Biochemist: The target is the type IV pilus assembly protein PilZ from Rhodocyclales: MRLQTEEDDDVGTDGADQEGTAAEPRAAKGFSFDDMRLGVGDRLQVECPVATGGHRSFVRVVGYMQDTSLIVTTPTAGGKRIGLVEGDLLVVRVFSRQSAFAFRAHVLRVCRLPFEYLHLSFPTLIQGSIIRKATRVRTQLPADTGPEAAGAETVPGVLLNMSATGVLLHTKTALGDKGAAVVLRFTLKLHDVDNELTVVAEIRNVEQAIDADGIEYYYGLDFRDNVPRTRMLIRSFVYQTIIEQPRHVI

The starting nanobody is: QVQLVESGGGMVQPGGSLRLSCAASGFNFSFFPMSWVRRAPGKGPEWVSTIGSNGGSTYYADSVKGRFTISRDNAKNTLYLQMNSLKPEDTALYYCARAVIIIGDDFEYDYWGQGTQVTVSS

This is the structural model for those sequences.
């Protein structure tokens, strides 16, 4: 029952094209198969042809032979096998902690014994996004915040977006200037489990806006080094949002 | 330079009392939940008690409930543990810890003190 996990996600990377000069053509290549770091048992999302119902289903990697085939379990919808035939074109999406990839593959063989699996064409053109430049997601997370200095009072704020490395914080109270440290306390809900975090962040920039209700402050914050678990929880939240709420990806 | 310095440990007879203190500096103490964690000889760390950042919420391990009281004075940047009705099994090195993650009754800490020894023996 539990996780009916049909997930919509956009891989927002096109390969760079040559524009104008010949010296630029090699500046942007697609990703290699090895960049995806696929192993046996990994989950992939496949989007099946419209003629089969257009289902998006998870499958598992069974194996691969370089430049020959990628072997996956046969996708199902509602517990029933999706009727794929040789030549059908699938869109395959791969999600990892720091990356999202997509490629097209056609069905080479439909196999039924000893279990249902497919040979897919080995991907040669892989679009992807590596979160070295942290992907941001829109949020509306209430937070308690204030300067890191001892004795400072807690004030309310709202986290308006989040990445693995930082947040956009909205307050009605001035917290300080670029370079100042602030503390944030907020809760991330991950698979129905609440994770309360207290983190220190540094102000990278501040913008002010004046509206009918007064001065509003918008702080771009970078998280300071936190325990590894905090970094993992924040990344997990961003990844969960990318998968489950792709319209919130900025 | 976050610092947590425990004090108040010592030797006491069963049934006795001790009050531990933890002096905090280098950060905004009032923002952080704080815990006491103990380590008995030959054992792993055991959570003892946690207090919320404003002092309103307190939590205790079953083994100390009713005997120990956690408190904090945010004006003095100090965490306390009042330990009453001490038993030999309370013998341990007691650490003050700054909590940065709370998931139910599970906690994660980024800074620890050096610990203060509590010994309960007759």
């Amino acid at each position: 029952m539990r996780l009916q996990t049909e997930e919509d996600d956009d891989v927002g990377t096109d390969g760079a094209d040559q524009e104008g000069t010949a010296a630029e053509p090699r500046a942007a290549k697609g990703f290699s198969f090895d960049d995806m770091r696929l192993g046996v048992g990994d989950r992939l999302q496949v989007e099946c042809p419209v003629a089969t119902g257009g289902h998006r289903s998870f499958v598992r990697v069974v194996g691969y032979m370089q430049d020959t085939s990628l072997i996956v379990t046969t996708p199902t919808a509602g517990g029933k096998r999706i009727g794929l035939v040789e030549g059908d074109l699938l869109v395959v999406r791969v999600f990892s902690r720091q990356s999202a990839f997509a490629f097209r593959a056609h069905v080479l063989r439909v196999c039924r014994l000893p279990f249902e699996y497919l040979h897919l064409s080995f991907p040669t053109l892989i679009q992807g996004s590596i979160i070295r430049k942290a992907t941001r997601v829109r949020t509306q997370l209430p937070a308690d915040t204030g300067p890191e200095a001892a004795g400072a009072e807690t004030v309310p704020g709202v986290l308006l977006n989040m990445s693995a490395t930082g947040v956009l914080l909205h307050t009605k109270t001035a917290l300080g200037d670029k370079g100042a440290a602030v503390v944030l306390r907020f809760t991330l809900k991950l698979h129905d489990v609440d994770n309360e975090l207290t983190v220190v962040a540094e102000i990278r920039n501040v913008e002010q806006a004046i509206d009918a209700d007064g001065i509003e402050y918008y702080y771009g914050l970078d998280f300071r080094d936190n325990v590894p678990r905090t970094r993992m929880l924040i990344r997990s939240f961003v990844y969960q949002t990318i998968i489950e709420q792709p319209r919130h990806v900025i | 330079q976050v610092q947590l310095v425990e004090s108040g440990g010592g030797m006491v007879q069963p049934g006795g009392s001790l009050r531990l203190s933890c002096a905090a500096s280098g950060f905004n103490f009032s923002f952080f939940p704080m815990s006491w964690v103990r380590r008995a000889p030959g054992k792993g760390p055991e959570w003892v008690s946690t207090i919320g950042s404003n002092g309103g919420s307190t939590y205790y391990a079953d083994s100390v409930k009713g005997r120990f009281t956690i408190s904090r004075d945010n004006a003095k940047n100090t965490l306390y543990l009042q330990m009453n009705s001490l038993k030999p099994e309370d013998t341990a090195l007691y650490y003050c810890a700054r909590a940065v993650i709370i998931i139910g009754d599970d906690f994660e800490y980024d800074y620890w003190g050096q610990g203060t020894q509590v010994t309960v023996s007759s």

Structural biologist: All structures and outcomes here are computed predictions, not measurements, and real binding may differ.

Biochemist: Numbering sequentially along each chain, what does D110->G in the binder's CDR3 do?

Structural biologist: The modelled interaction gets much weaker. D110 only grazes target V227, yet with glycine the nanobody has no reliable placement. So slight a contact doesn't explain the loss; glycine may make the loop too flexible.

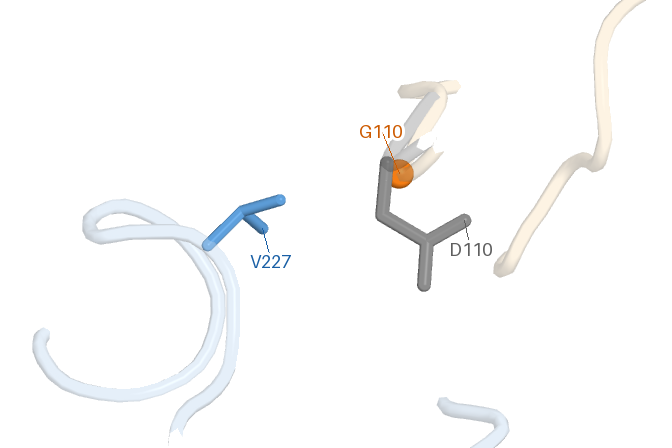
D110->G beside target V227, with the old side chain gray, the new residue orange and the target blue. These views use one predicted model apiece and draw its polar contacts as dashes; the text goes by what most predictions agree on, which may be fewer bonds.

Biochemist: What about F32->Y + I101->V, in CDR1 and CDR3?

Structural biologist: That mutant comes out far behind in the prediction. Binder F32 rests against target V183 and T198, and I101 against target L197, R229, T230 and L233. Adding a hydroxyl to one and trimming the other could disturb both patches, but the new pose is uncertain and I can't separate the mutations.

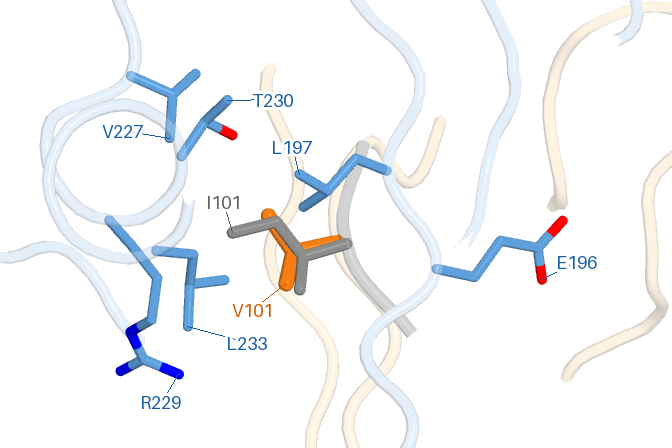
I101->V among target L197, R229, T230 and L233.

Biochemist: And I102->Q in CDR3?

Structural biologist: It is computed to be strongly unfavorable. Binder I102 lies against target E196, and their backbones share a hydrogen bond. Glutamine could make that bond too, yet no dependable pose emerges. Perhaps the beta-branched isoleucine holds the loop extended for pairing with the target strand.

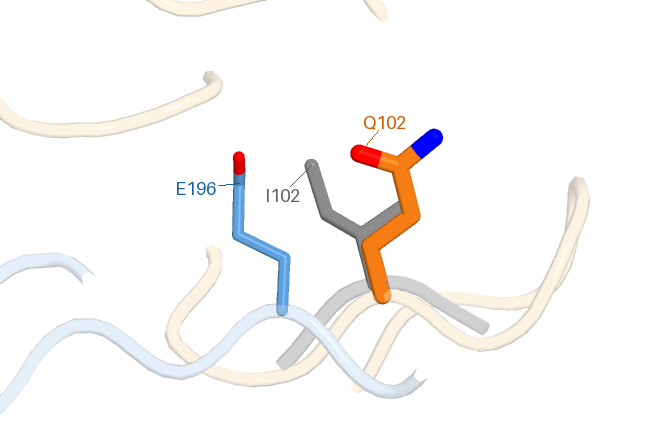
I102->Q next to target E196.

Biochemist: One residue along, how does I103->T fare?

Structural biologist: It is predicted to stabilize the complex, and this mutant replaces the start as the working design. Isoleucine simply leans on target N195. Threonine keeps that contact and adds hydrogen bonds to target N195 and R229, so its hydroxyl seems to suit these polar neighbors.

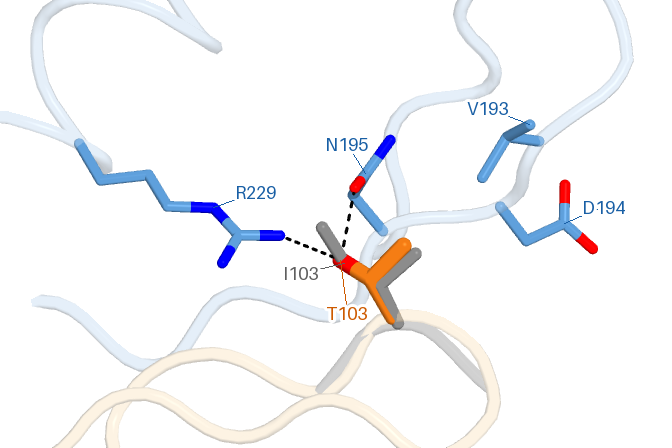
I103->T with target V193, D194, N195 and R229.

Biochemist: On that background, what happens with F31->S in CDR1?

Structural biologist: The modelled interaction becomes far weaker. The binder's ring covers target D144, T145, G146, T154 and V183, while its backbone hydrogen-bonds to target R185. Serine is probably too small and polar to cover that surface, and the mutant cannot be placed with confidence.

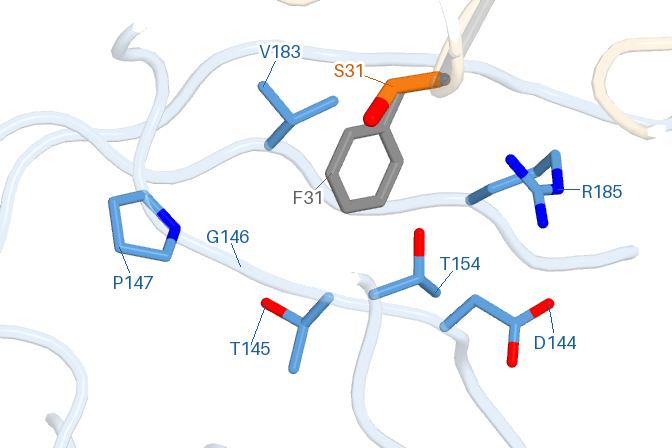
F31->S facing target D144, T145, T154, V183 and R185.

Biochemist: How about F31->I + I101->V?

Structural biologist: This pair comes out ahead in the prediction, and both mutations join the working design. Binder I31 keeps the ring's contacts except target G146, and V101 keeps target L197, R229 and L233 but loses T230. Elsewhere, binder S53 settles against target R185, while binder N28 lets go of target A149 and A150. A compact hydrophobic residue appears sufficient at 31, though neither mutation can take the credit alone.

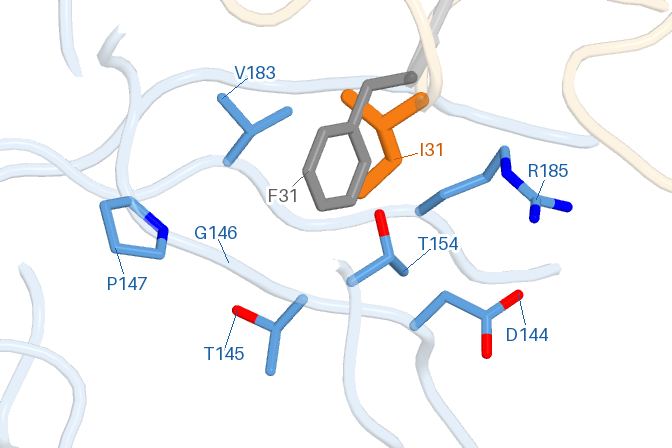
F31->I with target D144, T145, G146, T154, V183 and R185.

Biochemist: What comes of S30->P + I31->D in CDR1?

Structural biologist: They are predicted to destabilize the complex severely, leaving no trustworthy pose. Binder S30 only brushes target A152 and T154, but proline could distort the loop. Aspartate at 31 would put a negative charge beside target D144 and the nonpolar V183. Either could be responsible.

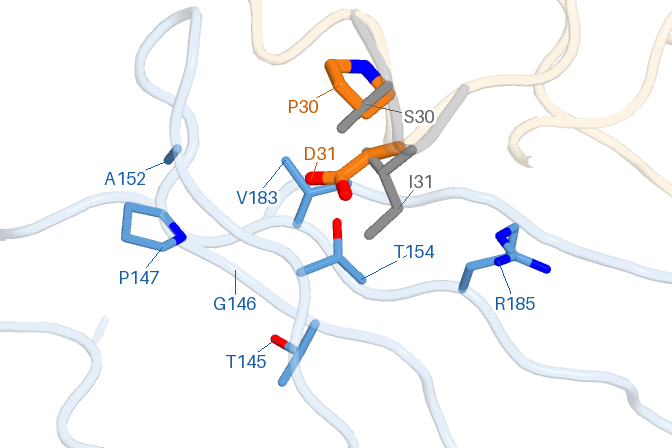
S30->P + I31->D near target A152, T154, V183 and R185.

Biochemist: And F32->Y + I102->S?

Structural biologist: The prediction puts this mutant far behind the working design, with its position unresolved. Tyrosine adds a hydroxyl near target V183 and T198, and serine removes the branched side chain lying along target E196. Both mutants containing Y32 fare poorly, but each carries another mutation, so tyrosine is only a suspect.

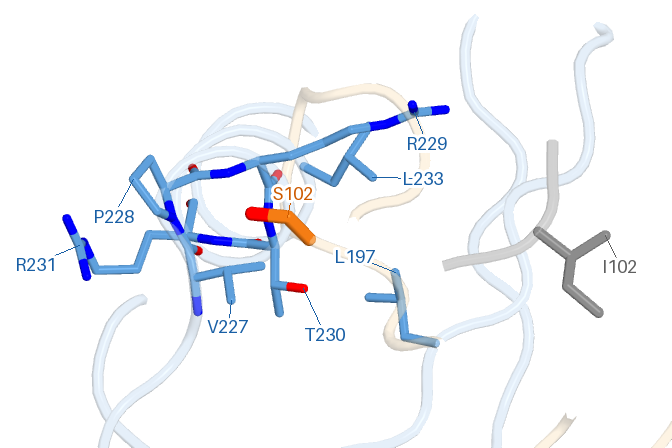
I102->S, shown with target L197, V227, R229 and L233.

Biochemist: What does N28->D do in CDR1?

Structural biologist: It is computed to be highly unfavorable. Binder N28 hydrogen-bonds to the backbone of target P147, and both touches target E148 and pairs with its backbone. Aspartate has a similar shape, but lacks the amide donor and brings a negative charge toward E148. That may be why no clear pose remains.

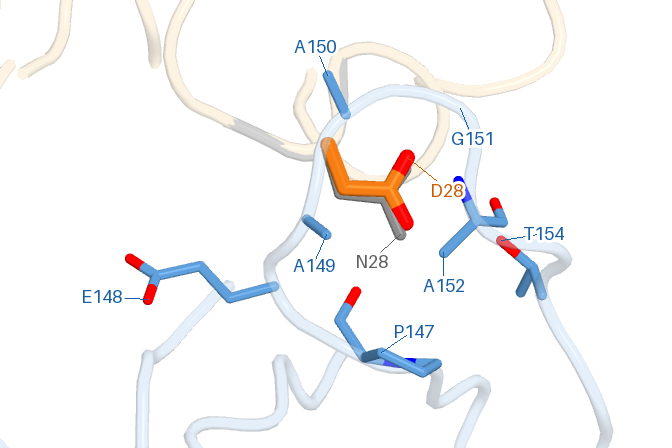
N28->D by target P147, E148, A149 and A150.

Biochemist: How does I31->W + F107->V compare, in CDR1 and CDR3?

Structural biologist: The modelled interaction gets much weaker. Tryptophan keeps the contacts of binder I31 and adds target G146, while binder 107 only skims target R229 before and after. However, binder N28 trades its bonds to target P147 and E148 for contacts with A149 and A150. The bulky ring may displace CDR1 along that target loop, although valine could also contribute.

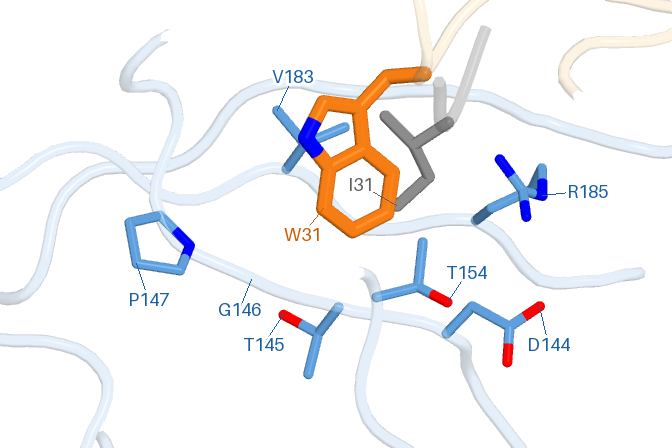
I31->W against target D144, T145, G146, T154 and V183.

Biochemist: What about P33->Q + S53->D, in CDR1 and CDR2?

Structural biologist: That combination is predicted to destabilize the complex greatly. Binder P33 lightly touches target E196 and T198, and S53 hydrogen-bonds to and rests on target R185. Aspartate might seem a natural partner for arginine, but no convincing pose results. Losing proline's rigidity or crowding the serine site could outweigh any attraction.

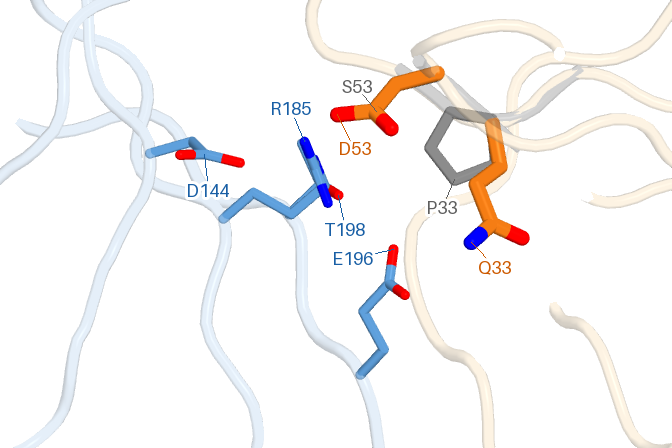
P33->Q + S53->D with target D144, R185, E196 and T198.

Biochemist: And A99->V + V101->I in CDR3?

Structural biologist: The modelled interaction gets stronger, so both enter the working design. Binder A99 has no steady target contact, and valine just reaches target T198. The restored I101 meets the same target residues as V101: L197, R229 and L233. Binder S53 and E108 actually lose some packing, against target R185 and R229 respectively. The contacts don't explain the gain; the larger side chains might fill space better or brace the loop.

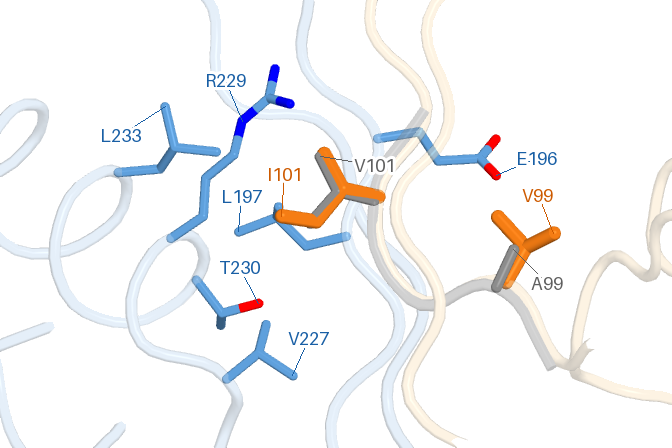
A99->V + V101->I near target L197, V227, R229 and L233.

Biochemist: Where does P33->R + Y109->L land, in CDR1 and CDR3?

Structural biologist: Far behind in the prediction, without a reliable pose. Binder P33 has only glancing contact with target R185, E196 and T198, as does Y109 with target V227. Both may mainly support loop shape, and an arginine at 33 could also be repelled by R185.

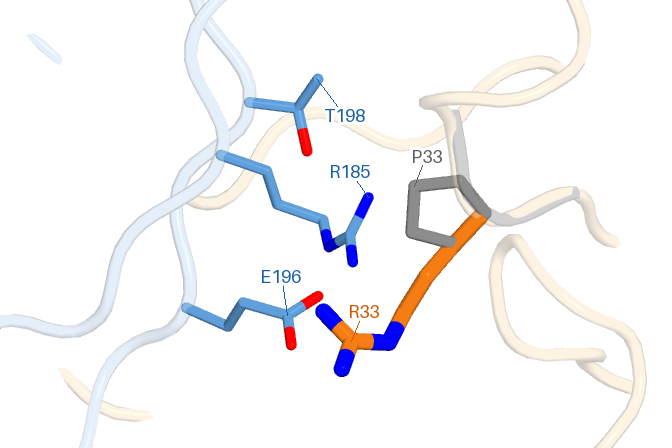
P33->R beside target R185, E196 and T198.

Biochemist: What does I31->D do by itself?

Structural biologist: It is computed to be very unfavorable. Binder I31 nestles against target D144, T145, T154 and V183, whereas the aspartate mutant has no settled placement. So aspartate does damage without proline at 30. Together with the serine result, this suggests that the patch needs a nonpolar partner.

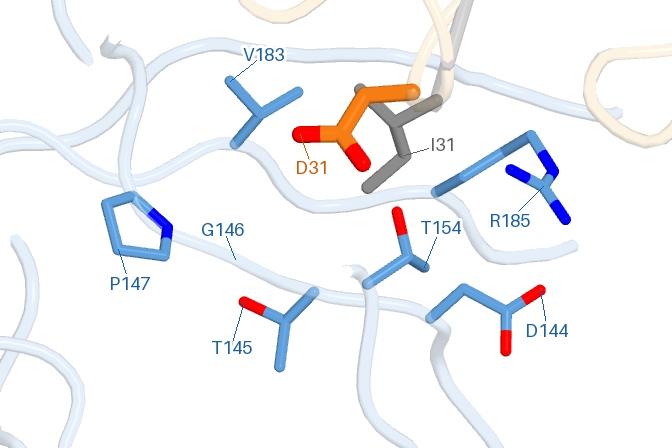
I31->D facing target D144, T145, T154 and V183.

Biochemist: How about S30->D + D110->N?

Structural biologist: The prediction is about level, and the working design stays as it is. Binder S30 now hydrogen-bonds to target T154, which aspartate only grazes, while binder I31 and S53 gain packing against target R185. Those changes may offset each other. N110 brushes target V227 just as D110 does, so the charge at 110 seems dispensable, at least in this pairing.

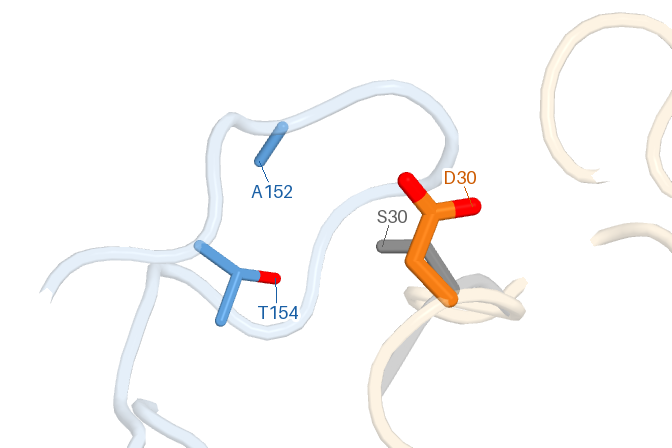
S30->D next to target A152 and T154.

Biochemist: What happens with I102->R + T103->A?

Structural biologist: The modelled interaction weakens. Arginine keeps the backbone bond to target E196 but loses the packing, and forms no salt bridge despite the opposite charges. Alanine gives up the hydrogen bonds to target N195 and R229, and barely reaches V193, D194 and N195. Binder E108 gains contact with R229, apparently too little to compensate.

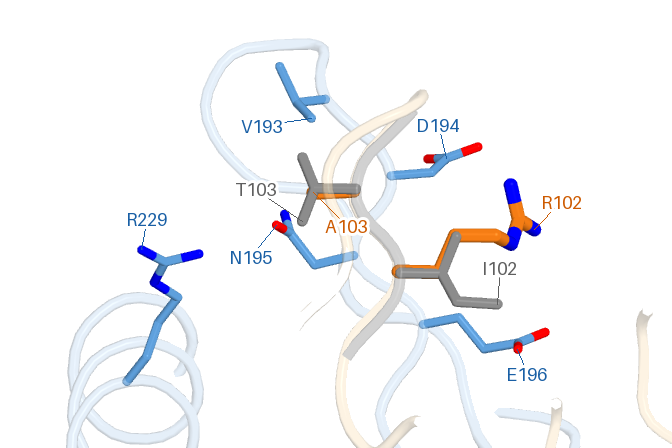
I102->R + T103->A with target N195, E196 and R229.

Biochemist: And T103->V?

Structural biologist: It comes out behind in the prediction. Valine has nearly threonine's shape and still rests on target N195, but the hydrogen bonds to target N195 and R229 vanish, while binder E108 again gains packing on R229. As with isoleucine here, the comparison points to the hydroxyl as the useful feature.

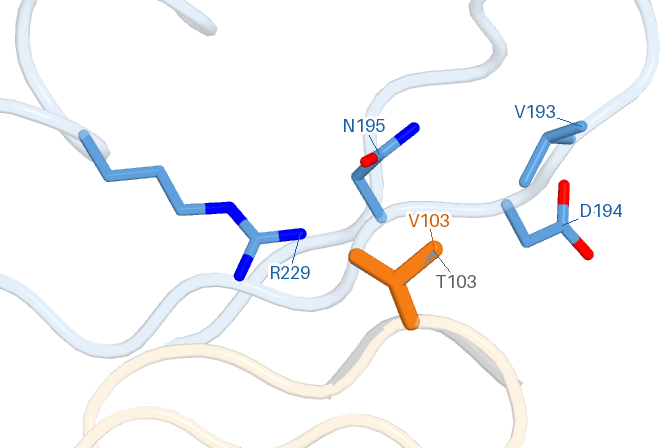
T103->V near target V193, D194, N195 and R229.

Biochemist: Which design is best overall?

Structural biologist: The working design carrying F31->I + A99->V + I103->T, with isoleucine restored at 101. It comes out far ahead of the start in the prediction, with a confidently modelled interface. Its sequence is: QVQLVESGGGMVQPGGSLRLSCAASGFNFSIFPMSWVRRAPGKGPEWVSTIGSNGGSTYYADSVKGRFTISRDNAKNTLYLQMNSLKPEDTALYYCARVVIITGDDFEYDYWGQGTQVTVSS

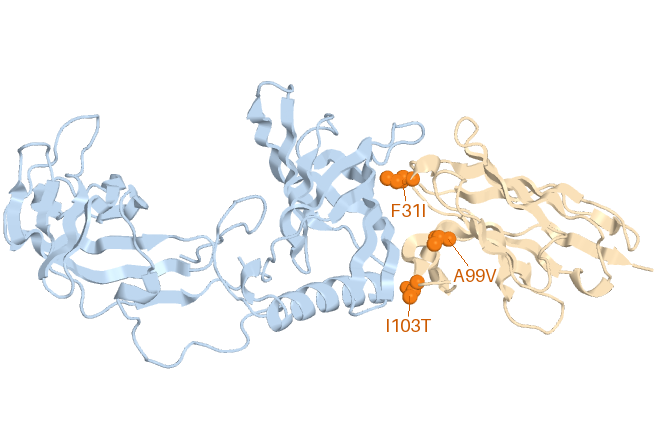
The final complex, with the target pale blue, the binder pale orange and the side chains from F31->I + A99->V + I103->T as orange spheres.

Biochemist: So what does this target want from a binder?

Structural biologist: The predictions favor a CDR3 that pairs with the target strand, the backbones of binder V100 and I102 bonding to target T198 and E196. Around that pairing, they favor branched hydrophobic residues from 99 to 102, with I101 against target L197, R229 and L233, followed by a threonine whose hydroxyl reaches target N195 and R229. Binder D106 and E108 add salt bridges to R229.

In CDR1, they favor an amide at 28 for target P147 and E148, a medium-sized hydrophobic residue at 31 for the patch around target T154 and V183, and phenylalanine at 32 against target V183 and T198. In CDR2, the small S53 hydrogen-bonds to target R185.

They disfavor aspartate at binder 28 or 31, serine at 31, glutamine at 102, losing the hydroxyl at 103 and glycine at 110. Tryptophan at 31, tyrosine at 32 and replacing P33 also look risky, though that evidence comes only from paired mutations.